Client: The target is a bacterial cupin domain-containing protein. What is its binding site like?

Consultant: It combines a largely hydrophobic helix near the N-terminus with polar patches and a C-terminal stretch of charged and aromatic residues.

Client: The target sequence is: MTAKLKYFTTFCVLFVVSCSSMPADTASRCPNWPIRTRSEQQDIHEDWGSLTWLAGTQYGNADGLVLGRVVLKAGMSNPRHRHPKCEEVLYMLKGRIVHSLGNESYTLSAGDTMTIPAGVFHGARCIGDEDADMIVAYSEGIRMFEKESYAPR

The starting binder, a three-helix miniprotein of 67 residues, is: NPIAEFLMELQTQIEKAQFDDDADMLKELLDMARSVLDEMDKQGVKESSQKRMLKILAEHMEKLLNN

Computed backbone of the complex, before any changes:
């Protein structure tokens, strides 16, 4: 368990105590609402590429959808996973991928969109010589994630 | 906003615990989520998008642990 999360847990408990008589909706807007600026966004780097979450409930700018940008490095794959409650649509900005959807696979290029129904396991592999770059949208403000073959020890 | 920061980090750690097949981590994360929710209930914190998100993440962790 990271010290950062233990710190946030303690701070959240103290914050709730100090805000006990606050109005009904205590969710804060992002600082420049209705705009969430590039400088407010964090890139999450992985061995296979990166994710940048653009909108969602925890970011203070959308409760009905999640929006993200995903980069897959040339030749890399993300893990197979599913979103139990969310329909996902992706839009290819650059590159080529082979995208699994259940037992099927599809090749996508720049300009293509793909729908991933809620609950269906899927994953992508970047093919060709350039990174794949895409926008992803989810039909709920909270993107749940389930890895295929989770097997705790 | 400490609740927002907690939710962002919690979501990241839930995903990491799944990749690591780490049930002990998930149990700790669930305990943290329950602690914040219990305090919210004790203090009469009203429903909000962030409180609902925390409830949904806790329910998801319970599902993962019951495999």

Consultant: All the structures and outcomes here are computed predictions about the interface, not measurements. Each variant is compared with the parent sequence, meaning the best design so far.

Client: What does M25K+M32E do?

Consultant: It ranks about the same, so the parent sequence stays. In binder helix 2, K25 loses methionine's contact with target M1. E32 gives up target K6 but keeps L5 and hydrogen-bonds to T9, so gains and losses may cancel.

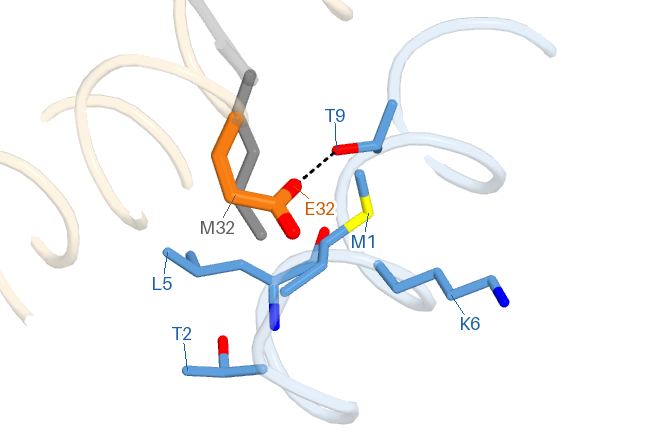
M32E near target L5, K6 and T9, with the old side chain gray, the new one orange and target residues blue. Dashes in these pictures mark polar contacts in a single prediction; the description keeps to bonds found in a majority of the models.

Client: And M8V?

Consultant: The calculation favors it, and it is carried forward. In helix 1, valine lies against target Q58 and Y59 just as methionine does, while binder Q50 gains a hydrogen bond to the backbone of target S28. A shorter, less flexible side chain may fit this spot more economically.

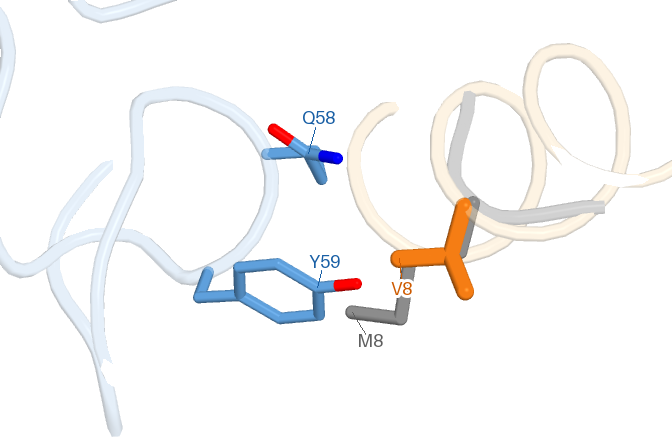
M8V beside target Q58 and Y59.

Client: How about F6H+L10Y+L64F?

Consultant: It ranks far worse, with no reliable placement of the binder. In the parent sequence, F6 rests on target L5, F8, T9 and C12, binder L10 grazes target L5, and binder L64 meets target E146. Polar histidine may suit that greasy helix poorly, but either enlarged side chain could also be responsible.

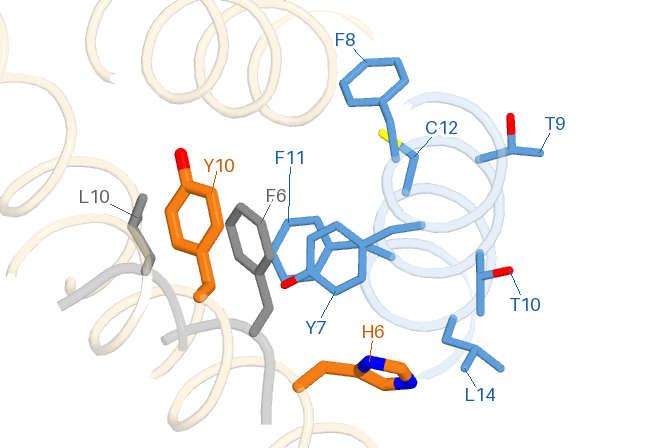
F6H and L10Y with target F8, T9, F11 and C12.

Client: What happens with Q11H+L26R+M32N?

Consultant: The calculation strongly disfavors it and leaves the pose uncertain. The changes replace Q11, which hydrogen-bonds to target Q58 and the R143 backbone, along with hydrophobic side chains facing target Y150 and the N-terminal helix. Their effects cannot be separated.

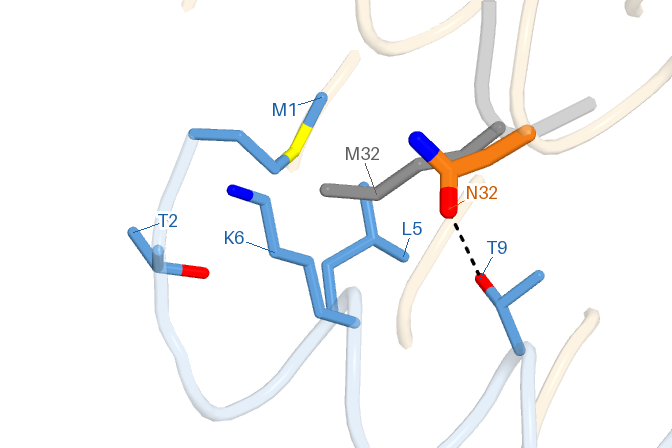
M32N near target L5, K6 and T9.

Client: And N1S+I3T, at the binder's tip?

Consultant: It is predicted to bind more weakly. S1 loses a faint contact with target A27 and S28, and T3 trades packing against target C12 and V16 for a hydrogen bond to S20. That bond may not repay the lost hydrophobic contact.

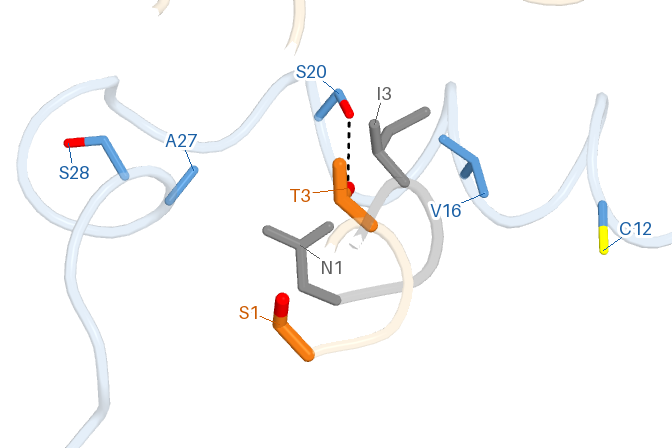
I3T and N1S with target C12, V16, S20, A27 and S28.

Client: What about L7Y+F19Q+M53L?

Consultant: It ranks far worse, and no dependable pose emerges. The original side chains all touch the target: L7 at Q58, F19 at P79, F145 and K147, and M53 at T57, Q58 and I142. Reshaping them together plausibly spoils the fit.

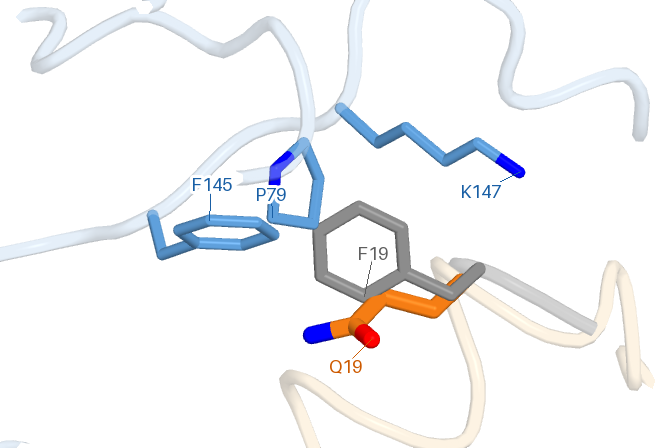
F19Q beside target P79, F145 and K147.

Client: How does S49G fare?

Consultant: It is disfavored. At the start of helix 3, serine hydrogen-bonds to target D63, whereas glycine only brushes target T57. Losing the hydroxyl may be the cost in this parent sequence.

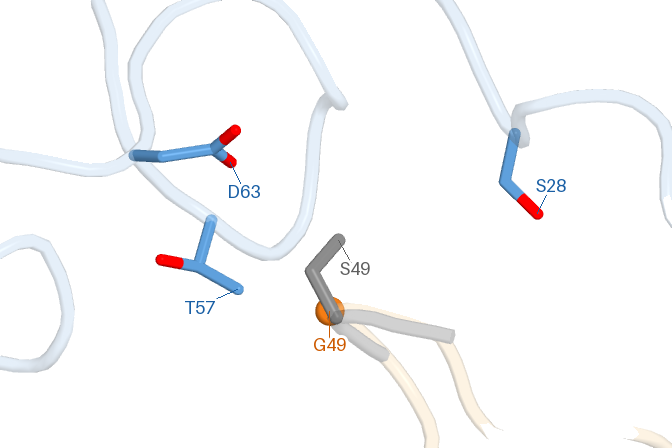
S49G near target S28, T57 and D63.

Client: And A4R+D21P+M25R?

Consultant: The ranking hardly moves, so it is not kept. R4 lies against target Q58 and Y59, but P21 loses the binder loop's salt bridge to target K147, and R25 leaves target T2. The pose also shifts, which blurs the individual effects.

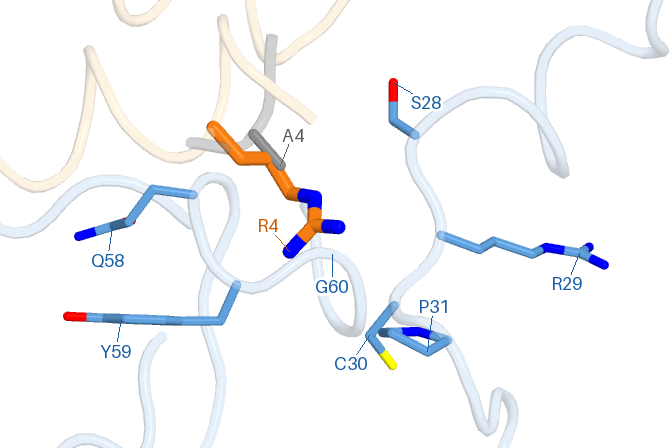
A4R with target S28, Q58 and Y59.

Client: What does K16R do?

Consultant: It ranks level with the parent sequence, which stays. Lysine has no steady partner, while arginine reaches from helix 1 to form a salt bridge with target E46. Contacts elsewhere are lost, including those to target A151 and P152, perhaps offsetting the gain.

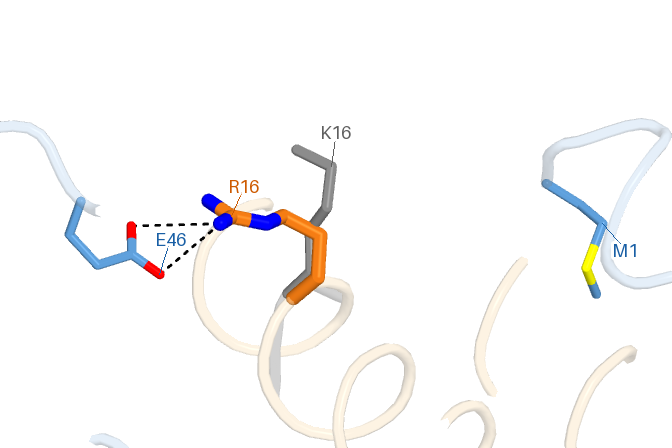
K16R with target M1 and E46.

Client: And I56E?

Consultant: It is predicted to bind more tightly and joins the parent sequence. In helix 3, glutamate keeps isoleucine's contact with target I142 and adds a salt bridge to target K85. This spot seems to suit a nonpolar stem with a charged tip.

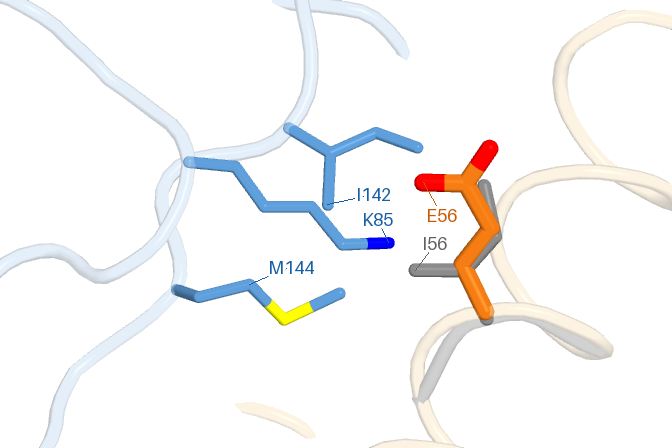
I56E beside target K85, I142 and M144.

Client: What about S49G on this new parent sequence?

Consultant: It ranks worse here too. The hydrogen bond to target D63 goes, and binder Q11 again loses its bond to target Q58, suggesting that the effect spreads beyond helix 3.

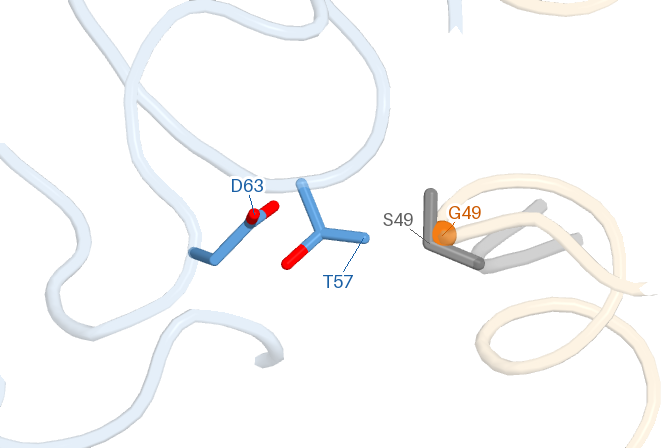
S49G near target T57 and D63.

Client: How does M53F compare?

Consultant: It is predicted to bind far more weakly. Phenylalanine touches the same target residues as methionine, T57, Q58 and I142, so the contacts alone do not explain the size of the drop. A rigid ring may fit poorly, and nearby binder Q50 does lose its hold on target T57.

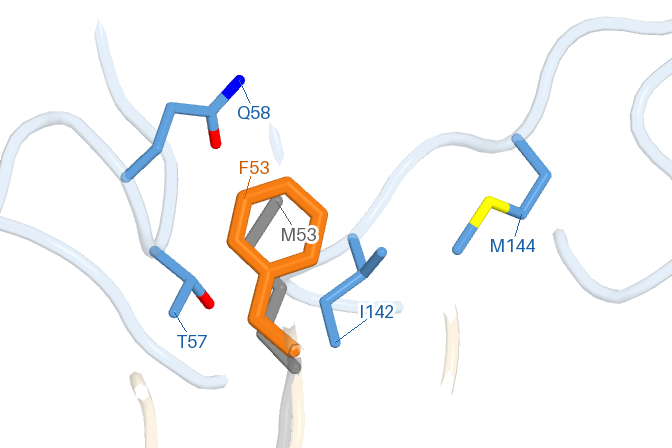
M53F among target T57, Q58, I142 and M144.

Client: And F19V+M32E?

Consultant: This pair is favored, and both changes are carried forward. In this parent sequence F19 touches only target P79, while V19 also meets target F145 and bonds through its backbone to K147. E32 keeps contact with target L5 and T9 and adds a hydrogen bond to T9. Neither change appears alone, so the credit is unassigned.

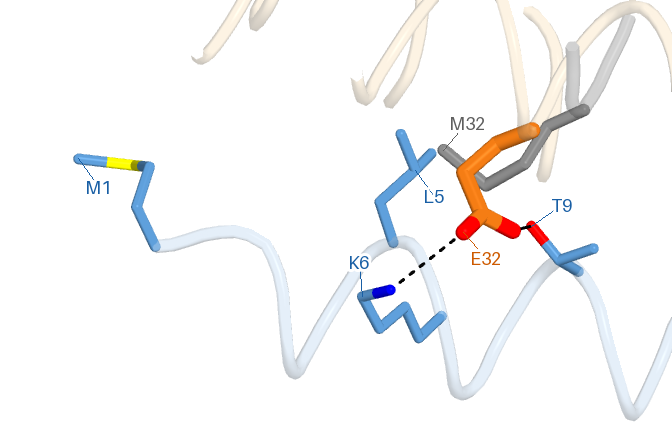
M32E with target M1, L5, K6 and T9.

Client: What happens with Q18F?

Consultant: It ranks far worse. Both side chains lie against target F145 and Y150, but only glutamine hydrogen-bonds to the target backbone at F145 and K147. Its amide probably anchors the end of helix 1 in a way a hydrophobic ring cannot.

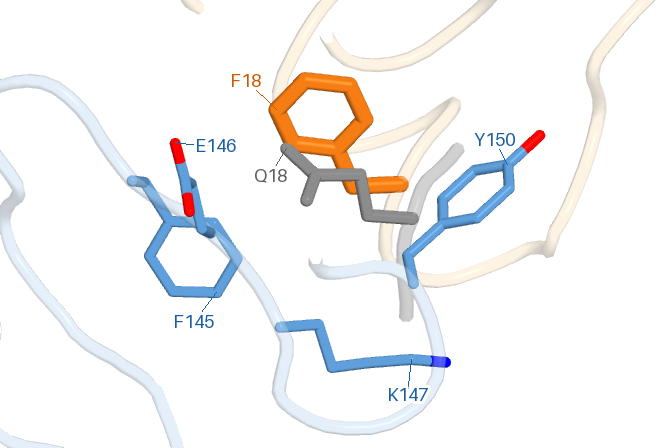
Q18F beside target F145, K147 and Y150.

Client: What about K16R+M25K+S49G?

Consultant: It is predicted to bind more tightly and becomes the parent sequence. R16 gains a salt bridge to target E46 and a hydrogen bond to the H45 backbone. K25 loosens contact with target M1 and T2, and G49 again loses target D63. On earlier parent sequences K16R alone is neutral and S49G is disfavored, so the gain seems to depend on the combination or its background.

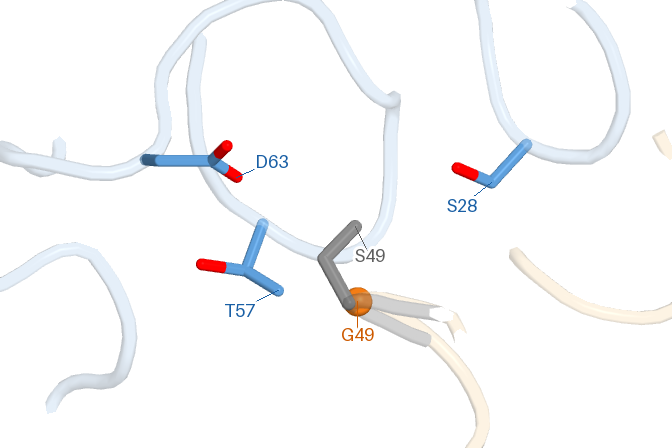
S49G with target S28, T57 and D63.

Client: And P2D?

Consultant: The calculation has no real preference, so proline stays. Aspartate touches target F11 and F15 just as proline does, suggesting some tolerance at the start of helix 1.

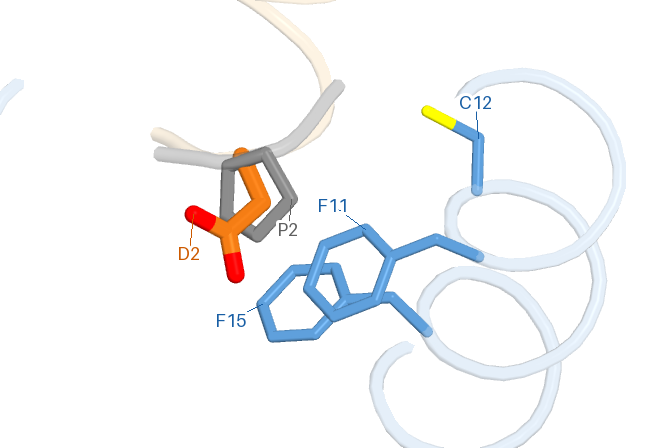
P2D near target F11, C12 and F15.

Client: How does V8K+R16E+V19K fare?

Consultant: It is strongly disfavored, and the binder cannot be placed with confidence. Lysines replace valines that nestle against the target, at I44 and Y59 for one and P79 and F145 for the other. E16 puts an acid where arginine pairs with target E46. Buried charge and repulsion are plausible causes.

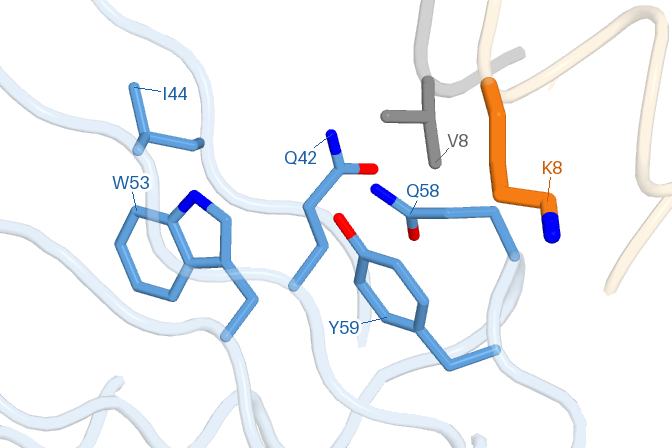
V8K among target Q42, I44, W53, Q58 and Y59.

Client: What does E28F+Q50T+H60I do?

Consultant: It ranks far worse. Each change removes a hydrogen bond to the target: E28's to the M1 backbone, Q50's to the Q58 backbone, and H60's to E146. F28 finds target T2, L5 and K6, and I60 still touches target M144 and E146, but that packing apparently does not compensate.

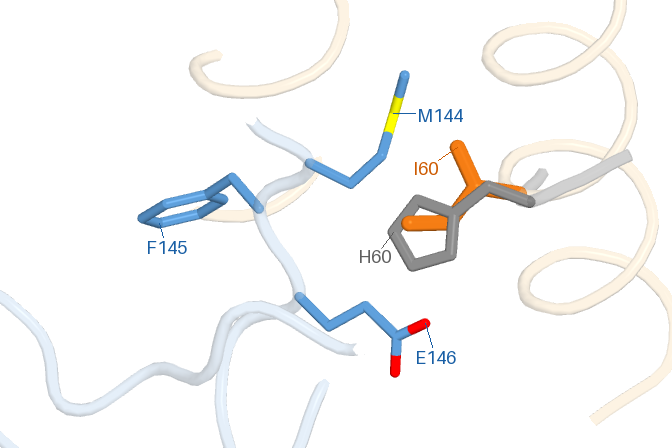
H60I beside target M144, F145 and E146.

Client: And F6L+K25Q?

Consultant: Predicted binding is about unchanged, and the parent sequence stays. L6 keeps target F8 and picks up F11 while leaving L5, T9 and C12, so another hydrophobic side chain seems acceptable here. Q25, like lysine, only skims the target's N-terminus.

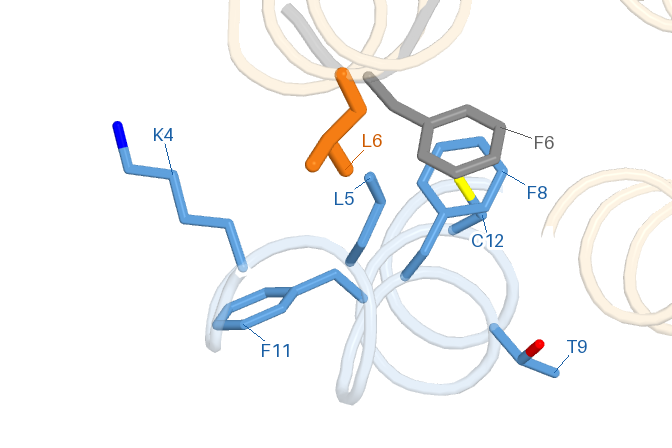
F6L with target L5, F8, T9, F11 and C12.

Client: Which design is best overall?

Consultant: It is M8V+K16R+F19V+M25K+M32E+S49G+I56E, which ranks far better than the start and has a confidently predicted interface.

Its sequence is: NPIAEFLVELQTQIERAQVDDDADKLKELLDEARSVLDEMDKQGVKESGQKRMLKELAEHMEKLLNN

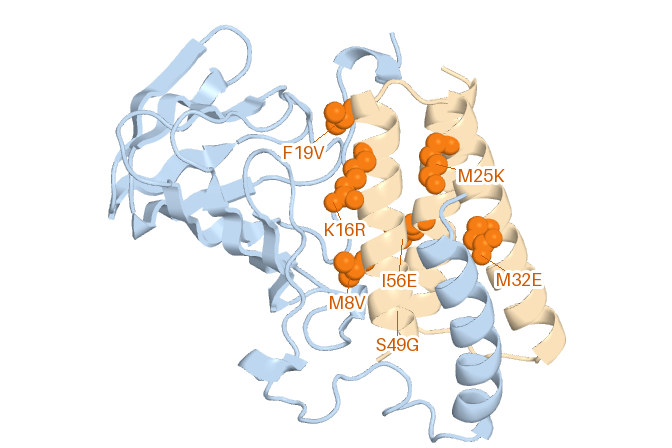
The whole final complex, with the target pale blue, the binder pale orange and side chains that differ from the start as orange spheres.

Client: So what does this target want from a binder?

Consultant: The predictions favor hydrophobic side chains at binder positions 3 and 6, against the target's N-terminal helix. They favor compact valine at 8 by target Q58 and Y59, and flexible methionine at 53 by target I142. Valine at 19 and glutamate at 32 are favored as a pair.

Along the target's C-terminal stretch, the favored design relies on polar partners. Binder Q18 has the clearest support, accompanied by Q11 and E15 at target R143 and binder H60 at target E146. Glutamate is favored at 56, although its salt bridge to target K85 is absent from the final model. Arginine at 16 complements target E46 but is favored only in company.

The predictions argue against phenylalanine at 18 or 53, and against glycine at 49 as a lone change. Less directly, the combined changes warn against putting lysines at packed positions 8 and 19, facing target E46 with an acid, or trading hydrogen bonds for hydrophobic bulk.